Mutations in an antibody Fv designed against choline dehydrogenase

The target was a protein from Enterobacterales annotated as choline dehydrogenase, possibly a single domain of it. Its binding site consisted mainly of two helical stretches, with a loop at the edge.

Target sequence: MKISVYSLLLTSGLLLAGCQSRQPDSASCQVGSAMQQTQLWFGLSKPDGQSISTQQWQHFVDQVITPAFPQGLSVVEARGQWLGNDGVRVSENSRGLLLIYSASKEKSHTIDLIRTRYQQLFAQESVMRIDQPVCVAF

Starting Fv: VH: QVQLVQSGAEVKKPGASVKVSCKAFGYTFTDSVIHWVRQAPGQGLEWVGWITPKDGTTRYAQKFQGRVTMTRDTSISTAYMELSRLRSDDTAVYYCARNRDIFIPRLESWGQGTMVTVSS VL: DIQMTQSPSSVSASVGDRVTIACQASQYIFNLLNWYQQRPGKAPQLLIYAASNLKSGVPSRFSGSGSGTDFTLTINSLQPEDFATYYCQQYLLLPWTFGGGTKLEIK

The two are predicted to dock like this:
């Protein structure tokens, strides 16, 4: 029986499957651990022209965000401005939220729940989300 | 000391409308949110919506959108819920409930409830 | 919508018993869950907020636990006034939704 030729062809086939390159994950860290950074940007203007108060913002942080990210978070006060479609400059008070965490689908979903709750409670069209990989040393 | 007093029971025919009132005592009416929650006989609780008395803004559960209107009169510290095009499955006790902050919807103080019966 | 499933739908117990009521959310809700007690013919009353915090004036025999999707209300040393229906309620996303209720009956 000619077993060797058939066995060699199967082995070659496995080697071809093994040529699928290993793509490196996100850039390897020289210092610290590979983590995910997310920025969320929250507008403080309601559609009716009223502002979301500092107390309302702090309650949202304390009740929703902090429990999800007990390791820590950073909040930035800012004003956004851009040129509107009608050529008029638009300016709005905002809050930036910086989150650093080990990447997971659960954490990503949790972040989107935070965005949705804010949108529903304050009638906001969107909460901007920006993700990037980072190297973190503590 | 917080008290919510609701209007009396109503009997309505299908297709009619009902307007339930909820008068607030013991706090500054415009500093809180009024929720409406209903309970069909022998059934659980169902959130209908809220009104913010300070500016009159509302949010309704999608199921009631287009049939419910929530209003208030700040001069008499009273919230209202009107439900139109009534059906027999709208038969329920309708509660108003207060919470201080829509971010923390603790329904801490409840009205006594208003029975709305819809029958032919 | 976030579905809230309570179990059991009813429970029979005696005065002095320990009773545990479960509530499960159809998705992650953090600790954004309240428990209400409704005695027959009365409006609901808030017992527990944020899954585990007793409202002022609620007896210490009540306790709440859990986070995420699985939550528990425990009544230690059941008293006659505790025979009621208990509801959990999520407040992460609109519409606010309640569990179907657990009726606690005297054995």

Residues were numbered sequentially along each chain, with binder positions marked VH or VL. The target's helical stretches spanned Gln56 to Ala68 and His109 to Leu121, and its loop contributed Asp48. All structures and binding outcomes were computed, and none was tested experimentally.

Candidate 1. VH Val33Thr was predicted to bind far worse than the starting Fv, which served as the first working design. This CDR-H1 valine had no steady target contact, and the threonine variant could not be placed reliably, so the contacts did not explain the loss.

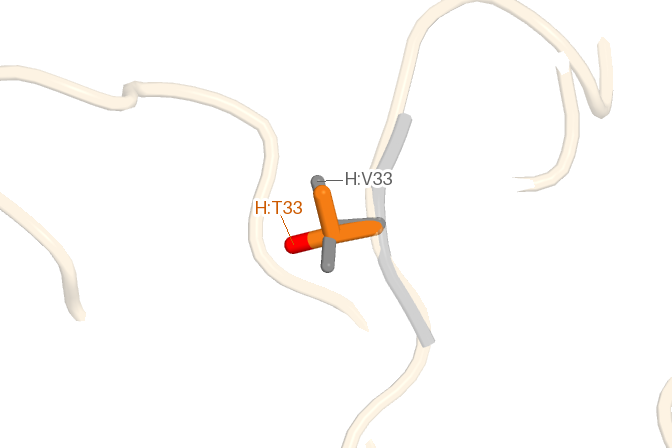
VH Val33Thr overlaid on the earlier pose, with the old side chain gray and the new one orange; target residues, blue in other close-ups, were too distant to draw. Only one of the repeated predictions is pictured each time, with dashes for its possible hydrogen bonds; the text follows the consensus of the predictions, so the two can differ.

Candidate 2. VL Leu94Ser gave a looser predicted binder than the working design. In CDR-L3, the leucine had rested against target Gln120 and hydrogen-bonded to it through the backbone. The variant had no dependable pose, but serine probably offered too little surface to replace that packing.

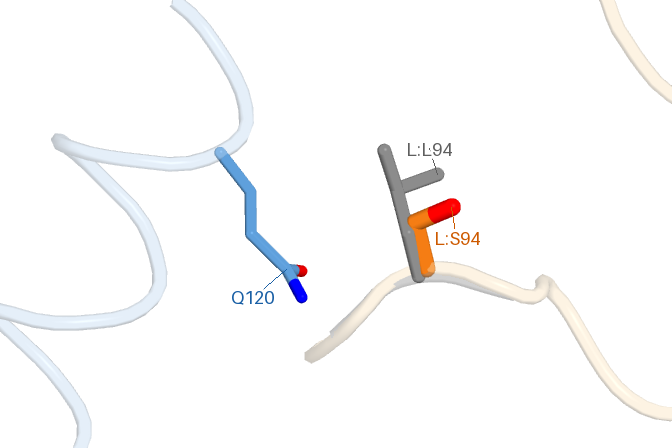
VL Leu94Ser beside target Gln120.

Candidate 3. For modeled binding, VH Trp50Lys was very harmful. The CDR-H2 tryptophan had only grazed target Leu121, and the lysine's contacts could not be established. The large ring may have supported the neighboring binder loops in a way that a flexible, charged side chain could not.

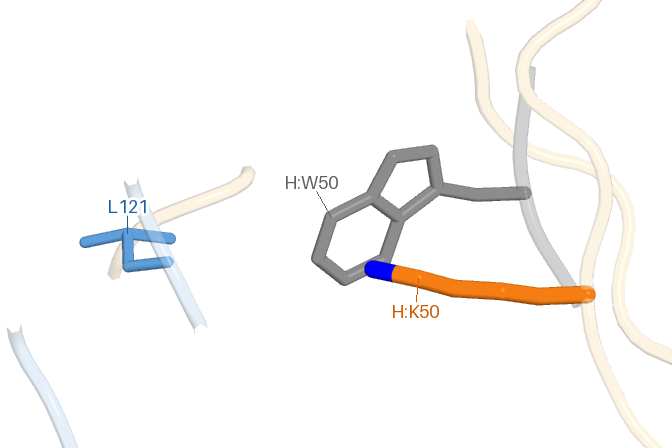
VH Trp50Lys beside target Leu121.

Candidate 4. Versus the working design, VH Asn99Asp was predicted to be the weaker binder. The mutation added a negative charge at a CDR-H3 position with no lasting target contact. The variant's placement was uncertain, leaving the cause unresolved.

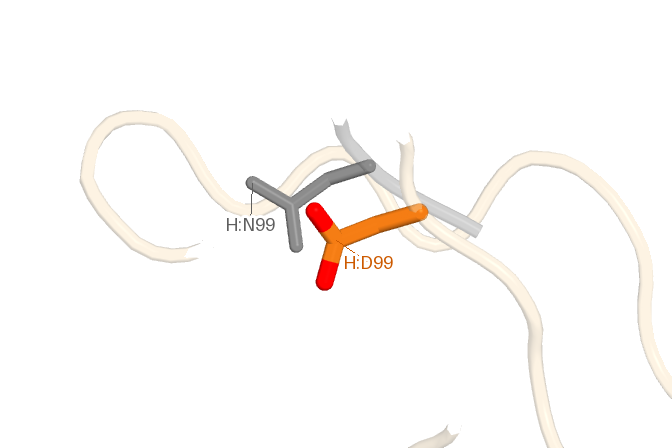
VH Asn99Asp, with no target residue near enough to show.

Candidate 5. After VL Leu93Val, the computed affinity was lower. This CDR-L3 leucine had lain against target Thr116, Arg117 and Gln120. No reliable pose emerged for valine, which was also hydrophobic but perhaps too short to cover that stretch of helix.

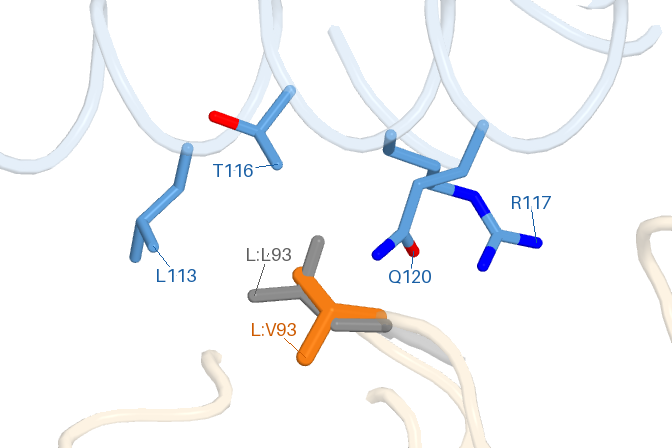
VL Leu93Val overlaid on the earlier pose, with target Leu113, Thr116, Arg117 and Gln120.

Candidate 6. VH Asp55Tyr appeared in the model to impair binding. The CDR-H2 aspartate had sat near target Asp48, an unfavorable pairing of like charges. Tyrosine removed the charge, but its bulk may have cost more than that gained; its contacts remained undetermined.

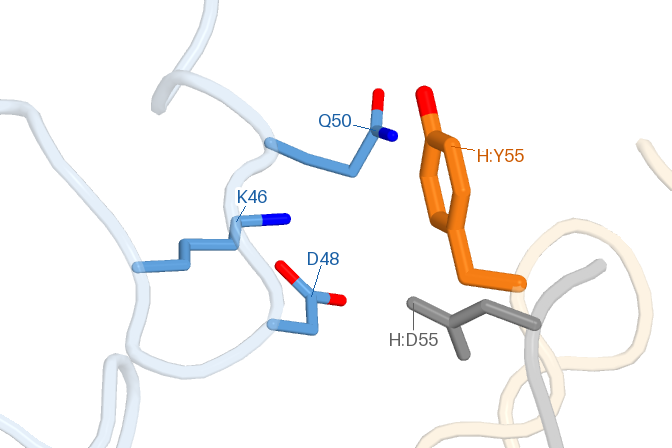
VH Asp55Tyr with target Lys46, Asp48 and Gln50.

Candidate 7. VH Phe103Tyr came out worse than the working design in predicted binding. In CDR-H3, phenylalanine had packed against target Gln56, Leu121 and Phe122, with a backbone hydrogen bond to target Arg117. The variant lacked a trustworthy pose, possibly because there was little room for an added hydroxyl.

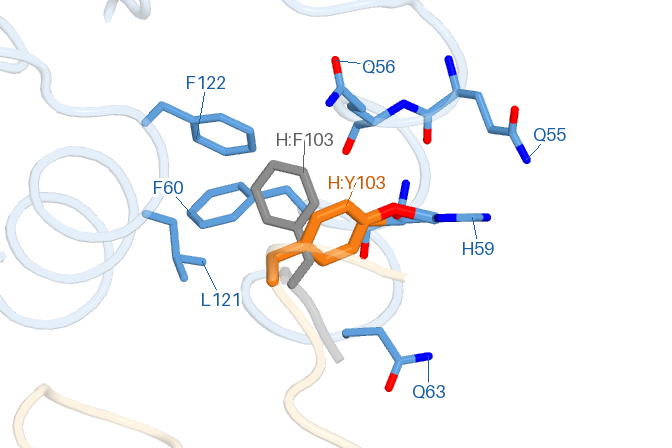
VH Phe103Tyr among target residues including Gln56, Gln63, Leu121 and Phe122.

Candidate 8. VH Arg59Lys produced a binder expected to hold the target more loosely. The CDR-H2 arginine had donated a hydrogen bond to the backbone of target Gln120. Lysine could not be positioned with confidence, and the loss suggested that positive charge could not substitute for arginine's reach and geometry.

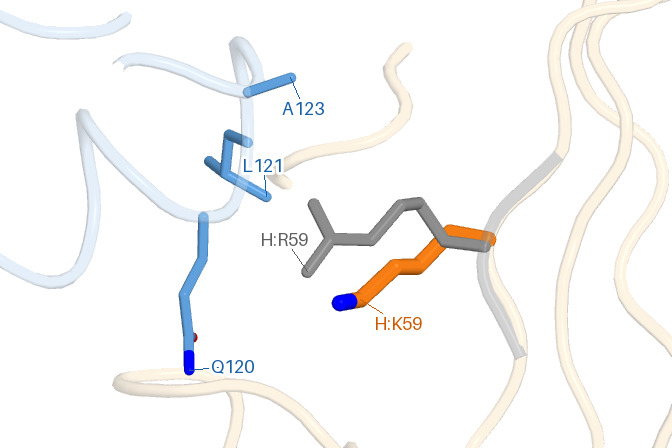
VH Arg59Lys overlaid on the earlier pose, with target Gln120, Leu121 and Ala123.

Candidate 9. For predicted binding, VL Leu32Asp was severely detrimental. The CDR-L1 leucine had leaned on target Arg117. Aspartate could in principle have formed a salt bridge there, but no credible pose supported one, and nonpolar packing seemed to suit this spot better.

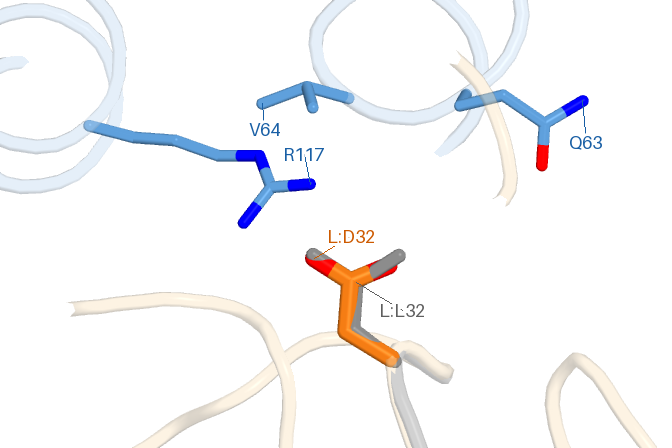
VL Leu32Asp overlaid on the earlier pose, with target Gln63, Val64 and Arg117.

Candidate 10. Against the working design, VH Phe103Asp was predicted to be a far stronger binder. The ring's packing against target Gln56, Leu121 and Phe122 disappeared, while the residue kept its backbone hydrogen bond to target Arg117 and added one to target Gln63. VL Phe30 also gained contact with target Val64. The smaller, polar residue may have let the loops settle better against the helices. This mutation was carried forward.

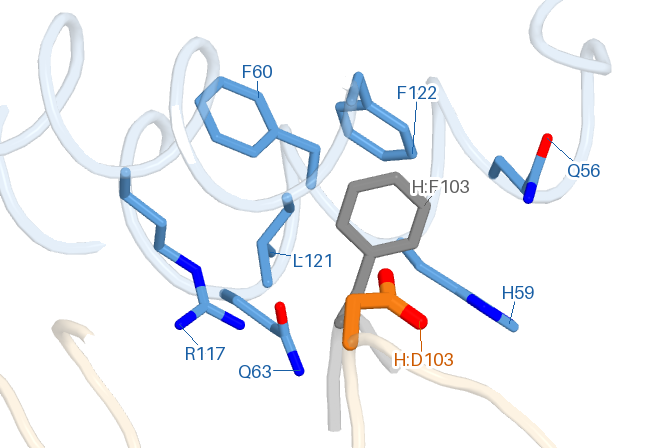
VH Phe103Asp among target residues including Gln56, Gln63, Arg117, Leu121 and Phe122.

Candidate 11. After VL Leu94Phe, modeled affinity was far below that of the new working design. Leucine had still provided packing and a backbone hydrogen bond to target Gln120, whereas the variant had no clear binding arrangement. Together with the serine result, this suggested a need for a medium-sized hydrophobic residue.

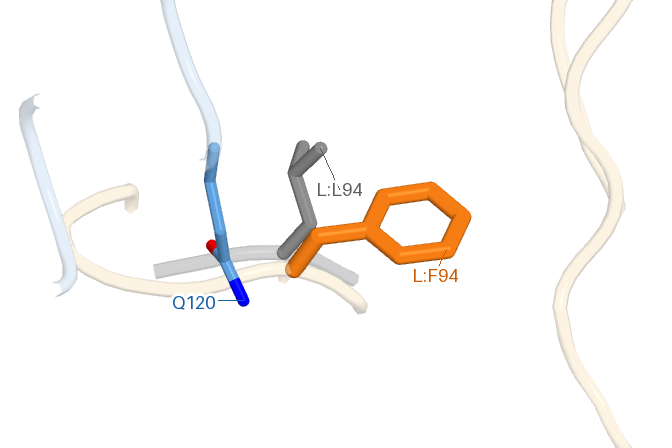
VL Leu94Phe beside target Gln120.

Candidate 12. When modeled, VH Arg59Ser appeared to impair binding greatly. Its pose was unresolved, but serine was probably too short to make arginine's hydrogen bond to the target Gln120 backbone. As with lysine, the result pointed to a role for the guanidinium group.

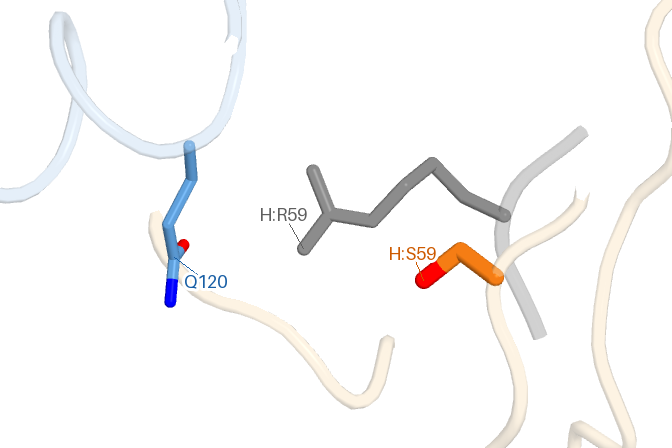
VH Arg59Ser beside target Gln120.

Candidate 13. VL Leu93Val, repeated with VH Asp103 present, was predicted to bind far worse than the working design. Here leucine had contacted target Thr116 and Arg117, and valine again yielded no reliable placement. The longer side chain seemed to matter in both backgrounds.

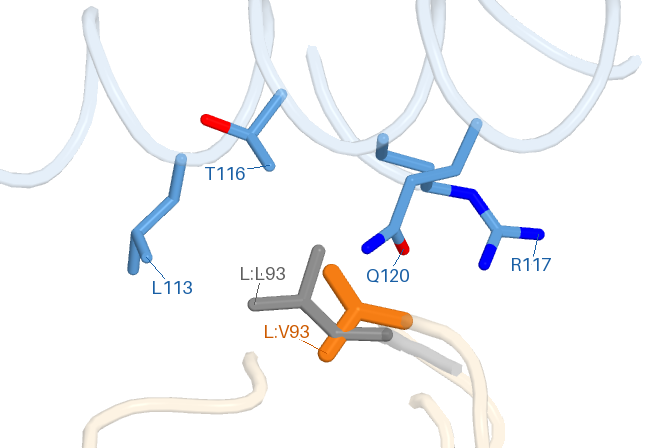
VL Leu93Val superimposed on the preceding design's pose, with target Leu113, Thr116, Arg117 and Gln120.

Candidate 14. VH Asp55Ser gave a tighter predicted binder than the working design. Serine made only glancing contact with target Asp48, and the like-charge pairing was gone, although VL Leu92 lost its packing against target Arg117. Given the tyrosine result, removing the repulsion apparently helped when the replacement was small. The mutation joined VH Phe103Asp in the working design.

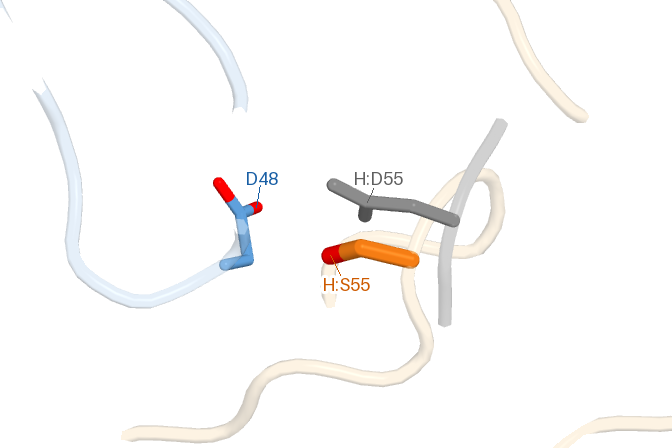
VH Asp55Ser beside target Asp48.

Candidate 15. For computed binding, VH Ile104Phe was highly damaging. The CDR-H3 isoleucine had only brushed target His59 and Gln63, and the variant could not be placed securely. The larger ring may have crowded the interface or reshaped the loop.

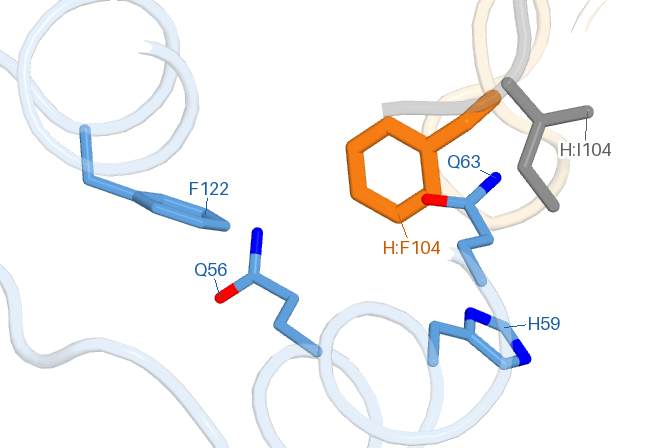
VH Ile104Phe overlaid on the earlier pose, with target Gln56, His59, Gln63 and Phe122.

Candidate 16. Relative to the working design, VH Asp101Leu was expected to be a much weaker binder. This CDR-H3 aspartate had hydrogen-bonded to target His59 in the starting Fv but no longer held a steady target contact. With the variant's pose also uncertain, the contacts offered no explanation.

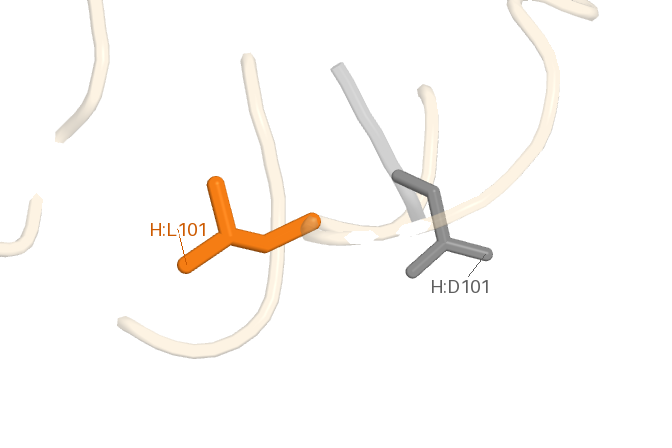
VH Asp101Leu overlaid on the earlier pose, with no target residue close enough to draw.

Candidate 17. After VL Asn31Lys, predicted affinity was about the same. The CDR-L1 asparagine had skimmed target Gln63, and lysine made no persistent contact, consistent with a peripheral position. The mutation was not kept.

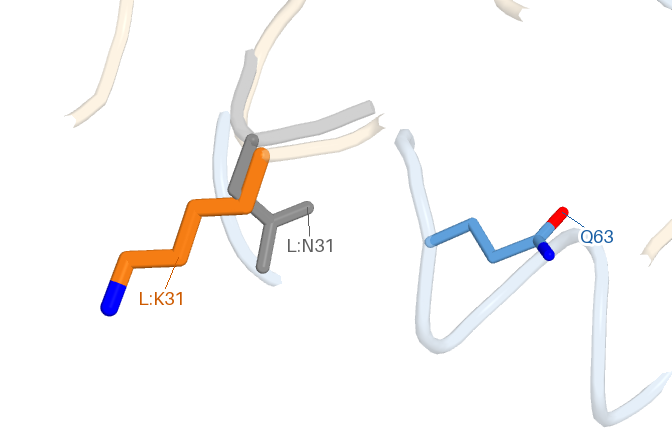
VL Asn31Lys beside target Gln63.

The best design overall was VH Asp55Ser + VH Phe103Asp. It was predicted to bind far better than the starting Fv, with moderate confidence in the modeled interface.

Final Fv: VH: QVQLVQSGAEVKKPGASVKVSCKAFGYTFTDSVIHWVRQAPGQGLEWVGWITPKSGTTRYAQKFQGRVTMTRDTSISTAYMELSRLRSDDTAVYYCARNRDIDIPRLESWGQGTMVTVSS VL: DIQMTQSPSSVSASVGDRVTIACQASQYIFNLLNWYQQRPGKAPQLLIYAASNLKSGVPSRFSGSGSGTDFTLTINSLQPEDFATYYCQQYLLLPWTFGGGTKLEIK

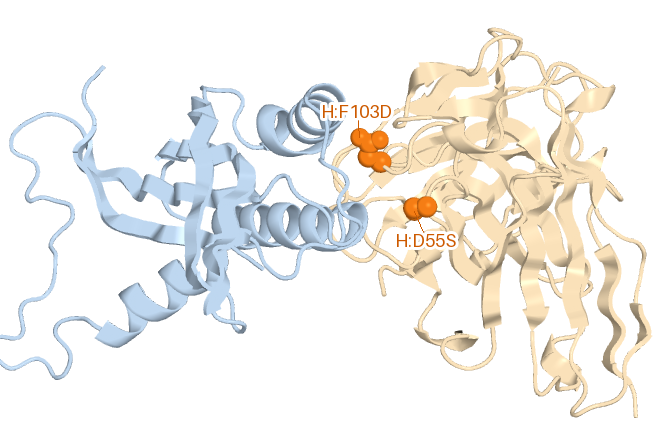
The final complex, with the target pale blue, the binder pale orange and the side chains from VH Asp55Ser + VH Phe103Asp as orange spheres.

The predictions favored an interface centered on target Arg117 and Gln120. The backbones of VH Asp103, VL Tyr91 and VL Leu92 hydrogen-bonded to the arginine, while the VL Leu94 backbone and the VH Arg59 side chain bonded to the glutamine. Hydrophobic residues surrounded these bonds: VL Phe30 against target Val64 and Thr110, VL Leu92 against target Leu113, and VL Trp96 against target Leu121. Leucines at VL 32, 93 and 94 completed the packing and were preferred over every replacement tried.

In VH, the predictions favored aspartate over an aromatic ring at 103, a small neutral residue at 55 facing target Asp48, and arginine at 59. They disfavored added aromatic bulk at VH 55, VH 104 and VL 94, and negative charge at VL 32. They also favored retaining VH Val33, Trp50, Asn99 and Asp101, where the substitutions tried were costly despite little direct contact with the target.